The starting design was a 75-residue minibinder set against a single-stranded DNA-binding protein from the Bacteroidota/Chlorobiota group.

Target sequence: MAGLNKVILIGHIGKDPETYIFENGNKKISFSLATTESYRDKDKNEWIEQTEWHNIAGYRYLAEKNFAKGDLVYVEGKIKTRKYTDKDQNERYITEIIADKINILARRNAEGSSYSNTSQPAASRPAQQNPQPEQPDVQEAGAPDDDLPF

Starting binder sequence: GPSSFYPPVRFPGRKGEPDATFYVNANEYYKYGEDSPISKEILRLLVESAKKEFPSYTDEELERIFKEAFRKAQQ

The binder's second helix lay across the target's strands, with Ile42, Leu45 and Leu46 covering a largely hydrophobic patch formed by target Ile8, Ile10, Tyr74 and Leu105. Farther along that helix, polar side chains met target Lys6, Glu76 and Lys101. The binder's first helix reached target Ile10, Thr36 and Leu72, and its second strand rested on target Ile8. All structures and binding outcomes described here were computed, not measured.

## Mutant 1: Pro2 to Ser

Binder Pro2, a loop residue with no steady target contact, became Ser. Predicted binding of this variant was on par with that of the starting design, which remained the running best. Ser2 likewise found no lasting partner.

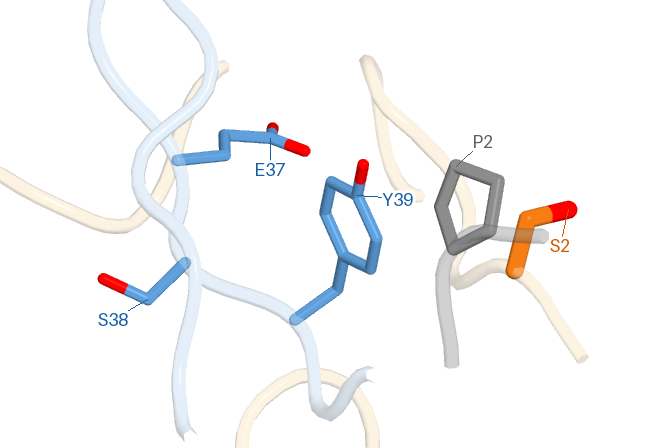
Pro2 to Ser near target Glu37, Ser38 and Tyr39, with the old side chain gray, the new one orange and target residues blue. Here and below, any dashes link polar atoms that lie close in one sampled model; the text goes by what most predictions agree on, which may be fewer bonds.

## Mutant 2: Ile42 to Leu, Leu45 to Val

In the binder's second helix, Ile42 had touched target Ile10 and Leu105, and Leu45 had touched target Tyr74 and Asn103. Changing them to Leu and Val, respectively, yielded a far looser predicted binder. The mutant could not be placed reliably on the target. Disturbed hydrophobic packing was plausible, but neither substitution was tested alone.

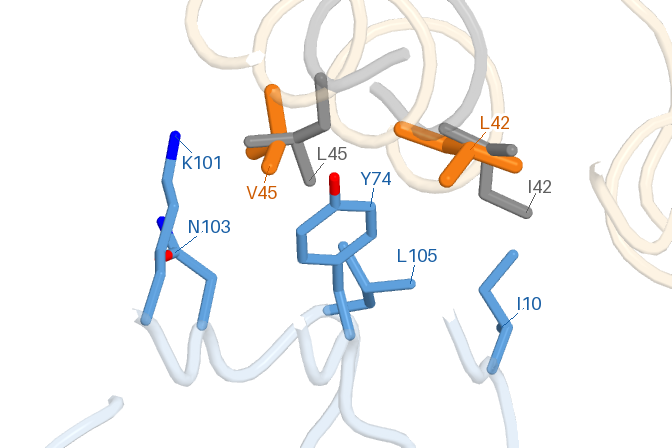
Ile42 to Leu and Leu45 to Val, with target Ile10, Tyr74, Asn103 and Leu105.

## Mutant 3: Leu45 to Ala

Binder Leu45, lying against target Tyr74 and Asn103, was cut back to Ala. Under this substitution, predicted affinity moved downward. No dependable binding arrangement emerged; a methyl group was probably too small to cover the tyrosine ring.

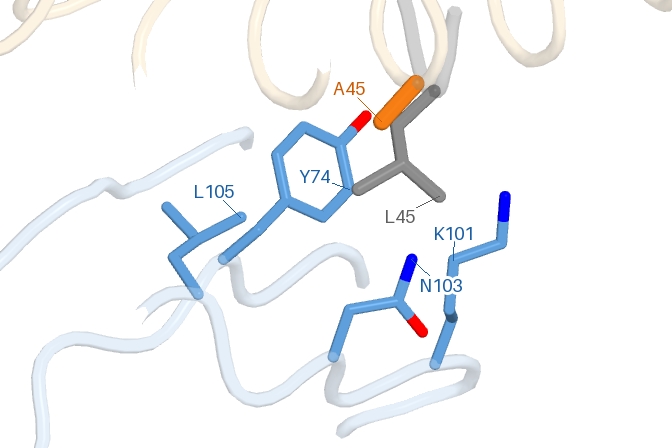
Leu45 to Ala, with target Tyr74, Lys101, Asn103 and Leu105.

## Mutant 4: Glu48 to Val

Binder Glu48, which formed a salt bridge from the second helix to target Lys101, became Val. The variant's computed binding matched that of the running best. Val48 only grazed the lysine, suggesting that this ion pair contributed little.

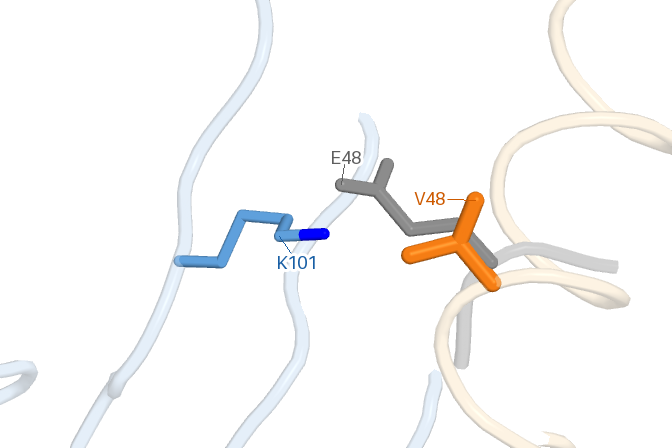
Glu48 to Val beside target Lys101.

## Mutant 5: Leu45 to Trp

Binder Leu45 to Trp put a bulky ring at the position facing target Tyr74 and Asn103. It yielded a looser predicted binder, whose position on the target was uncertain. Together with the Ala result, this suggested a site suited to a medium-sized hydrophobic side chain.

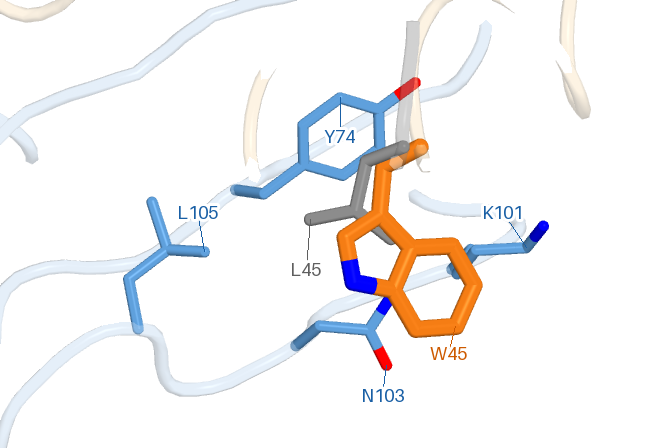
Leu45 to Trp, with target Tyr74, Lys101, Asn103 and Leu105.

## Mutant 6: Glu41 to Asp

Binder Glu41, in the second helix against target Leu105, was shortened to Asp. Predicted affinity did not move appreciably. Asp41 scarcely reached the leucine, while binder Asn25 and Asn27 gained packing against target Thr35 and Thr36, respectively. Either the weakened contact mattered little or these gains offset it.

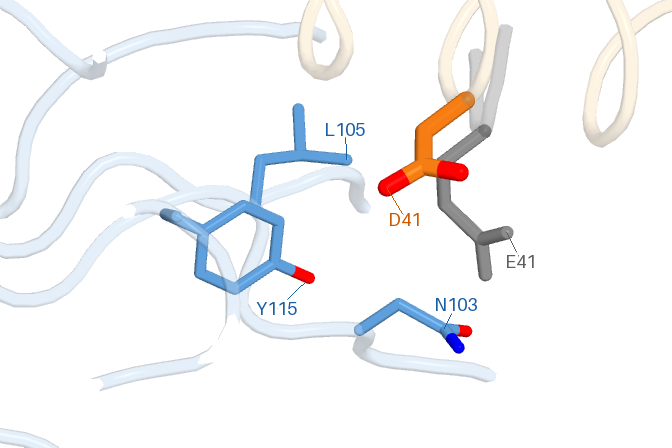
Glu41 to Asp, with target Asn103, Leu105 and Tyr115.

## Mutant 7: Ser49 to Asp

Binder Ser49, hydrogen-bonded from the second helix to target Lys6 and Glu76, became Asp. This variant's predicted binding was weaker than that of the running best. Its contacts could not be assigned with confidence, but a carboxylate would probably repel target Glu76, to which the serine hydroxyl could donate a hydrogen bond.

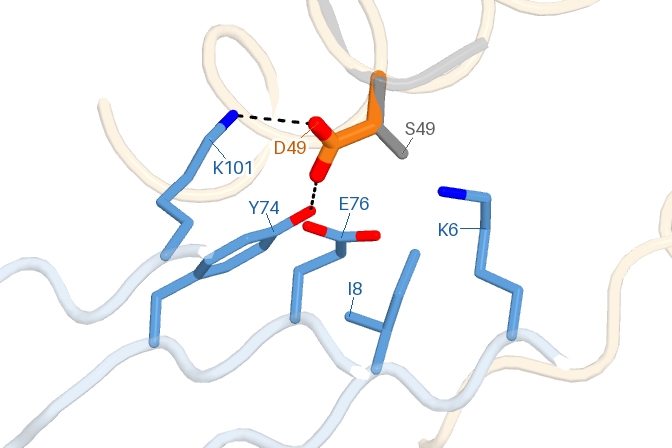
Ser49 to Asp, with target Lys6, Tyr74, Glu76 and Lys101.

## Mutant 8: Leu46 to Ala

Binder Leu46 sat in the second helix against target Ile8 and Tyr74. Replacing it with Ala yielded a binder predicted to be equivalent to the running best. Ala46 kept only marginal contact, and the binder shifted: its Phe5, Tyr6 and Ala20 met target Glu52, Leu9 and Leu4, respectively, while its Ser49 lost the hydrogen bond to target Lys6. The new packing may have compensated for the losses.

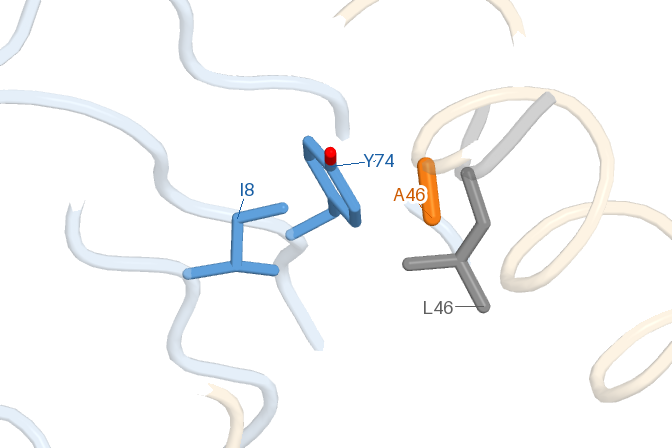
Leu46 to Ala, with target Ile8 and Tyr74.

## Mutant 9: Pro2 to Leu, Tyr6 to Leu

Two binder loop residues became Leu: Pro2, which had no steady partner, and Tyr6, which brushed target Thr35. Under the pair, predicted affinity moved upward, and this mutant replaced the starting design as the running best. Leu2 settled against target His54 and Ile79, and Leu6 against target Leu9. Binder Lys52 also no longer sat near the like-charged target Lys101. Added hydrophobic contact probably helped, although neither leucine could be credited separately.

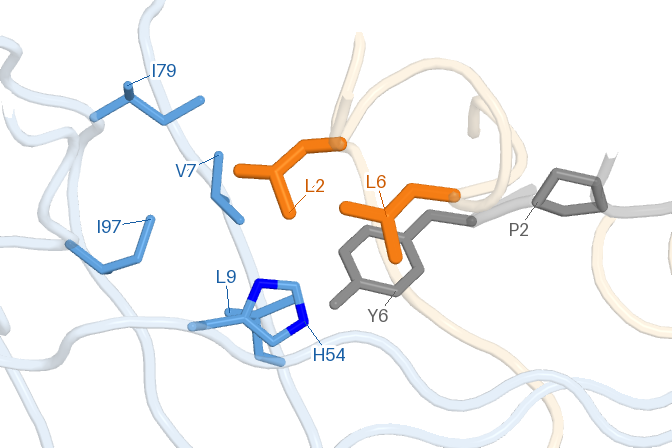
Pro2 to Leu and Tyr6 to Leu, with the old binder overlaid on the new pose near target Leu9, His54 and Ile79.

## Mutant 10: Tyr30 to Phe

Binder Tyr30, in the first helix and without lasting target contact, became Phe. The variant's modelled binding was stronger than that of the running best, and the substitution was carried forward. Phe30 did not engage the target either, but binder Tyr23 and Asn25 gained contacts with target Asn5 and Ile10, respectively. Removing the hydroxyl may have acted indirectly through the binder's own packing.

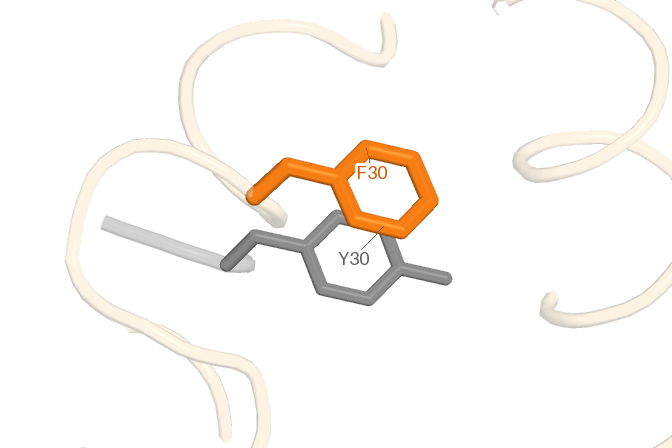
Tyr30 to Phe, with no target residue near enough to draw.

## Mutant 11: Pro7 to Val

Binder loop residue Pro7 made no persistent target contact. Changing it to Val yielded a far looser predicted binder. Val7 also lacked a partner, but binder Leu6 lost target Leu9, and binder Asp19 and Ala20 lost target Leu4. Proline's constrained backbone may have held the loop in a shape that supported those contacts.

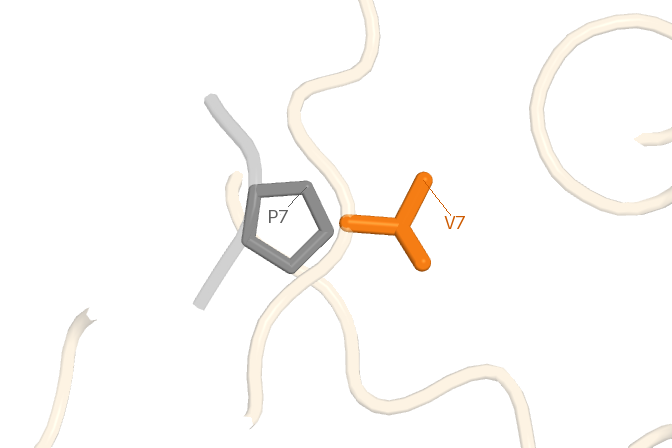
Pro7 to Val, with no target residue within drawing range.

## Mutant 12: Asn27 to Gln, Leu46 to Phe

Binder Asn27, in the first helix, had hydrogen-bonded to the backbone of target Thr36 and touched target Thr36 and Glu37; binder Leu46 had touched target Ile8 and Tyr74. With Gln and Phe in their respective places, predicted affinity fell sharply. Gln27 bonded to the backbone of target Ser38 instead, Phe46 additionally reached target Ile10, and binder Tyr23 lost target Asn5. The relocated bond or the larger ring could have been responsible.

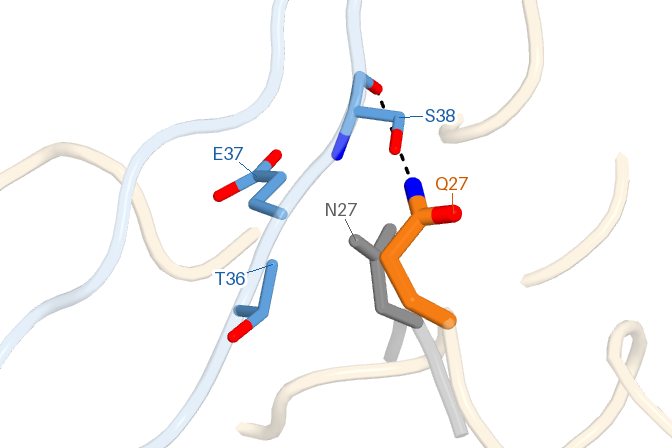
Asn27 to Gln, with target Thr36, Glu37 and Ser38.

## Mutant 13: Glu53 to Arg

Binder Glu53, a second-helix residue touching target Leu4 and salt-bridged to target Lys6, became Arg. Predicted binding of this variant was level with that of the running best. Arg53 kept the leucine contact, but the salt bridge and binder Ser49's hydrogen bond to target Lys6 disappeared. A negative charge here seemed dispensable.

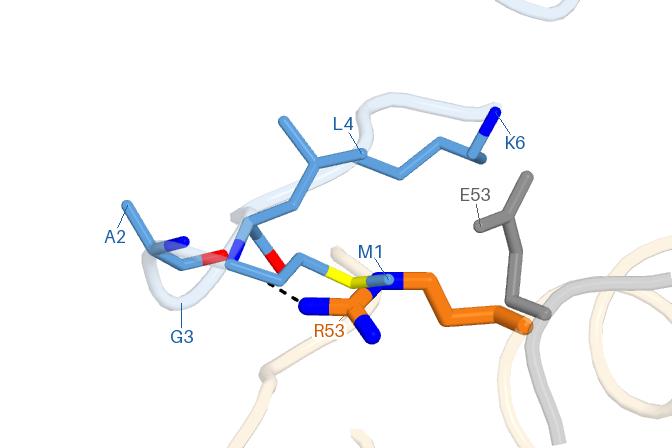
Glu53 to Arg, with target Met1 through Leu4 and Lys6.

## Mutant 14: Val24 to Trp

Val24, in the binder's second strand, rested on target Ile8. Substituting Trp yielded a much looser predicted binder. Despite its size, Trp24 hardly met the isoleucine. Some contacts formed elsewhere, but binder Leu2, Phe5 and Asp19 lost theirs with target Ile79, Glu52 and Leu4, and binder Lys52 approached the like-charged target Lys6. The indole probably did not fit the space that valine had filled.

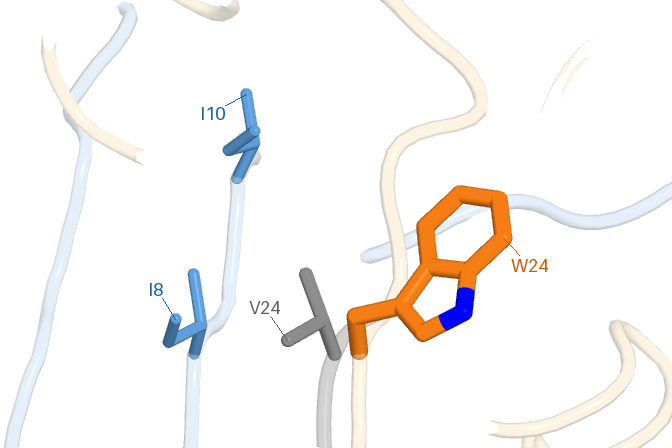
Val24 to Trp, with target Ile8 and Ile10.

## Mutant 15: Glu53 to Val

Binder Glu53, the partner of target Leu4 and Lys6, became Val. Under this substitution, computed affinity moved far downward. Val53 still touched target Leu4, but binder Leu2, Leu6 and Asp19 lost their contacts with target Ile79, Leu9 and Leu4. Since Arg had been tolerated, the missing salt bridge was an unlikely sole cause. Valine's short, β-branched side chain, which suits helices poorly, was a likelier one.

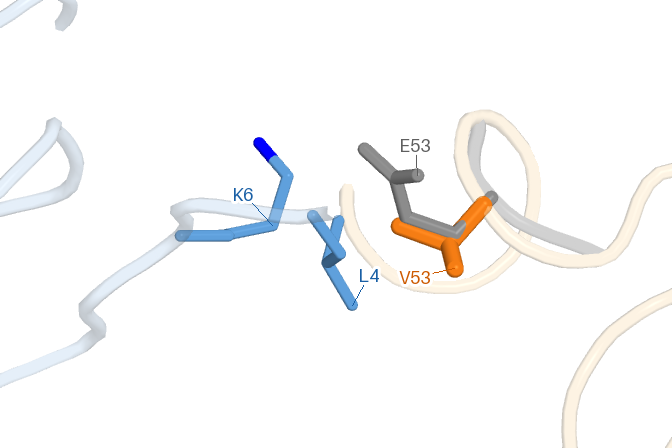
Glu53 to Val, with the old binder overlaid on the new pose near target Leu4 and Lys6.

## Mutant 16: Asp19 to Phe, Asn27 to Ile

Binder loop residue Asp19 had shared a backbone hydrogen bond with target Leu4, and binder Asn27 had bonded to the backbone of target Thr36. Changing them to Phe and Ile, respectively, yielded a far looser predicted binder. Phe19 had no steady partner, and Ile27 touched the threonine without bonding to it. The binder shifted, and its Thr21 lost backbone bonds to target Leu4 and Lys6. Disrupted strand pairing was a plausible cause, though not attributable to either substitution alone.

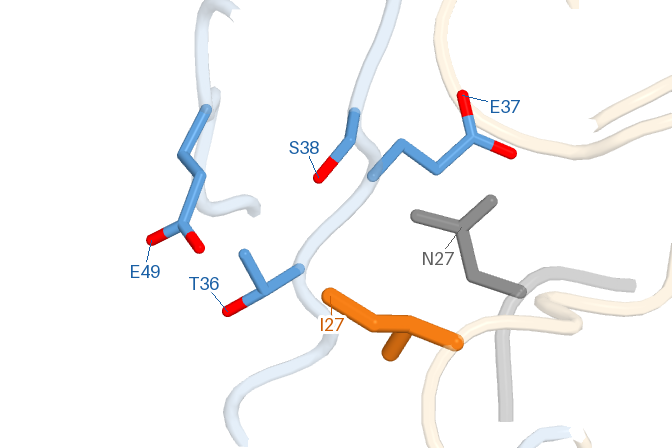
Asn27 to Ile, with target Thr36, Glu37, Ser38 and Glu49.

## Mutant 17: Phe54 to Leu

Binder Phe54, a loop residue just past the second helix with no stable target contact, became Leu. This variant's predicted binding was stronger than that of the running best, which it replaced. Leu54 made no stable contact either, so the interface did not explain the gain.

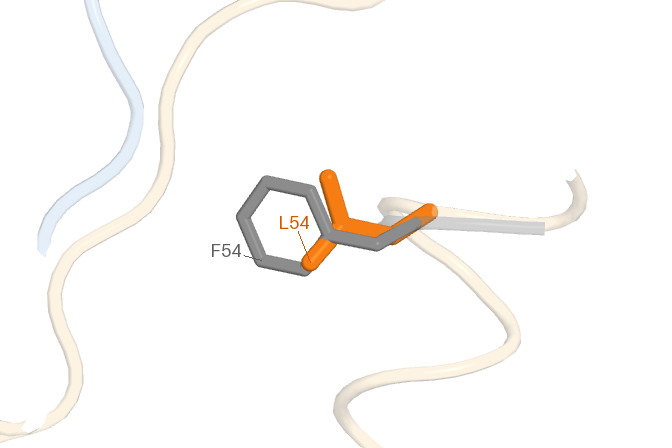
Phe54 to Leu, with no target residue close enough to show.

## The final design and what the predictions favored

Mutant 17 was the overall best, carrying Pro2 to Leu, Tyr6 to Leu, Tyr30 to Phe and Phe54 to Leu. Its predicted binding was far stronger than that of the starting design, and its interface was modelled with confidence.

Final binder sequence: GLSSFLPPVRFPGRKGEPDATFYVNANEYFKYGEDSPISKEILRLLVESAKKELPSYTDEELERIFKEAFRKAQQ

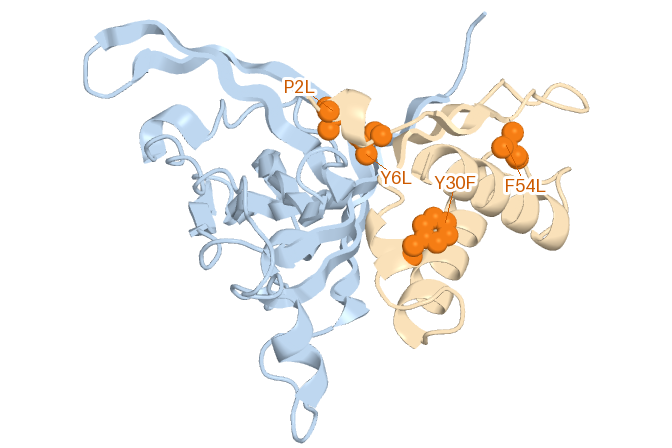
The final complex, with the target pale blue, the binder pale orange and side chains that differ from the start as orange spheres.

The predictions favored a binder that paired its backbone, through Asp19, Thr21 and Tyr23, with target Leu4, Lys6 and Ile8, and covered the adjoining surface with well-fitted hydrophobic side chains. These were compact Val24 on target Ile8, Ile42 on target Ile10 and Leu105, and medium-sized Leu45 on target Tyr74. Binder leucines at positions 2 and 6, favored as a pair, extended the coverage to target Ile79 and Leu9. Small, neutral hydrogen-bonding residues suited two polar sites: Asn27 at the backbone of target Thr36, and Ser49 at target Glu76. Outside direct contact, the predictions favored binder Pro7, Phe30 and Leu54.

The binder's salt bridges at positions 48 and 53 appeared individually dispensable, and shorter side chains were tolerated at 41 and 46. The predictions argued against Trp at binder position 24, Ala or Trp at 45, Asp at 49, and Val at 7 or 53.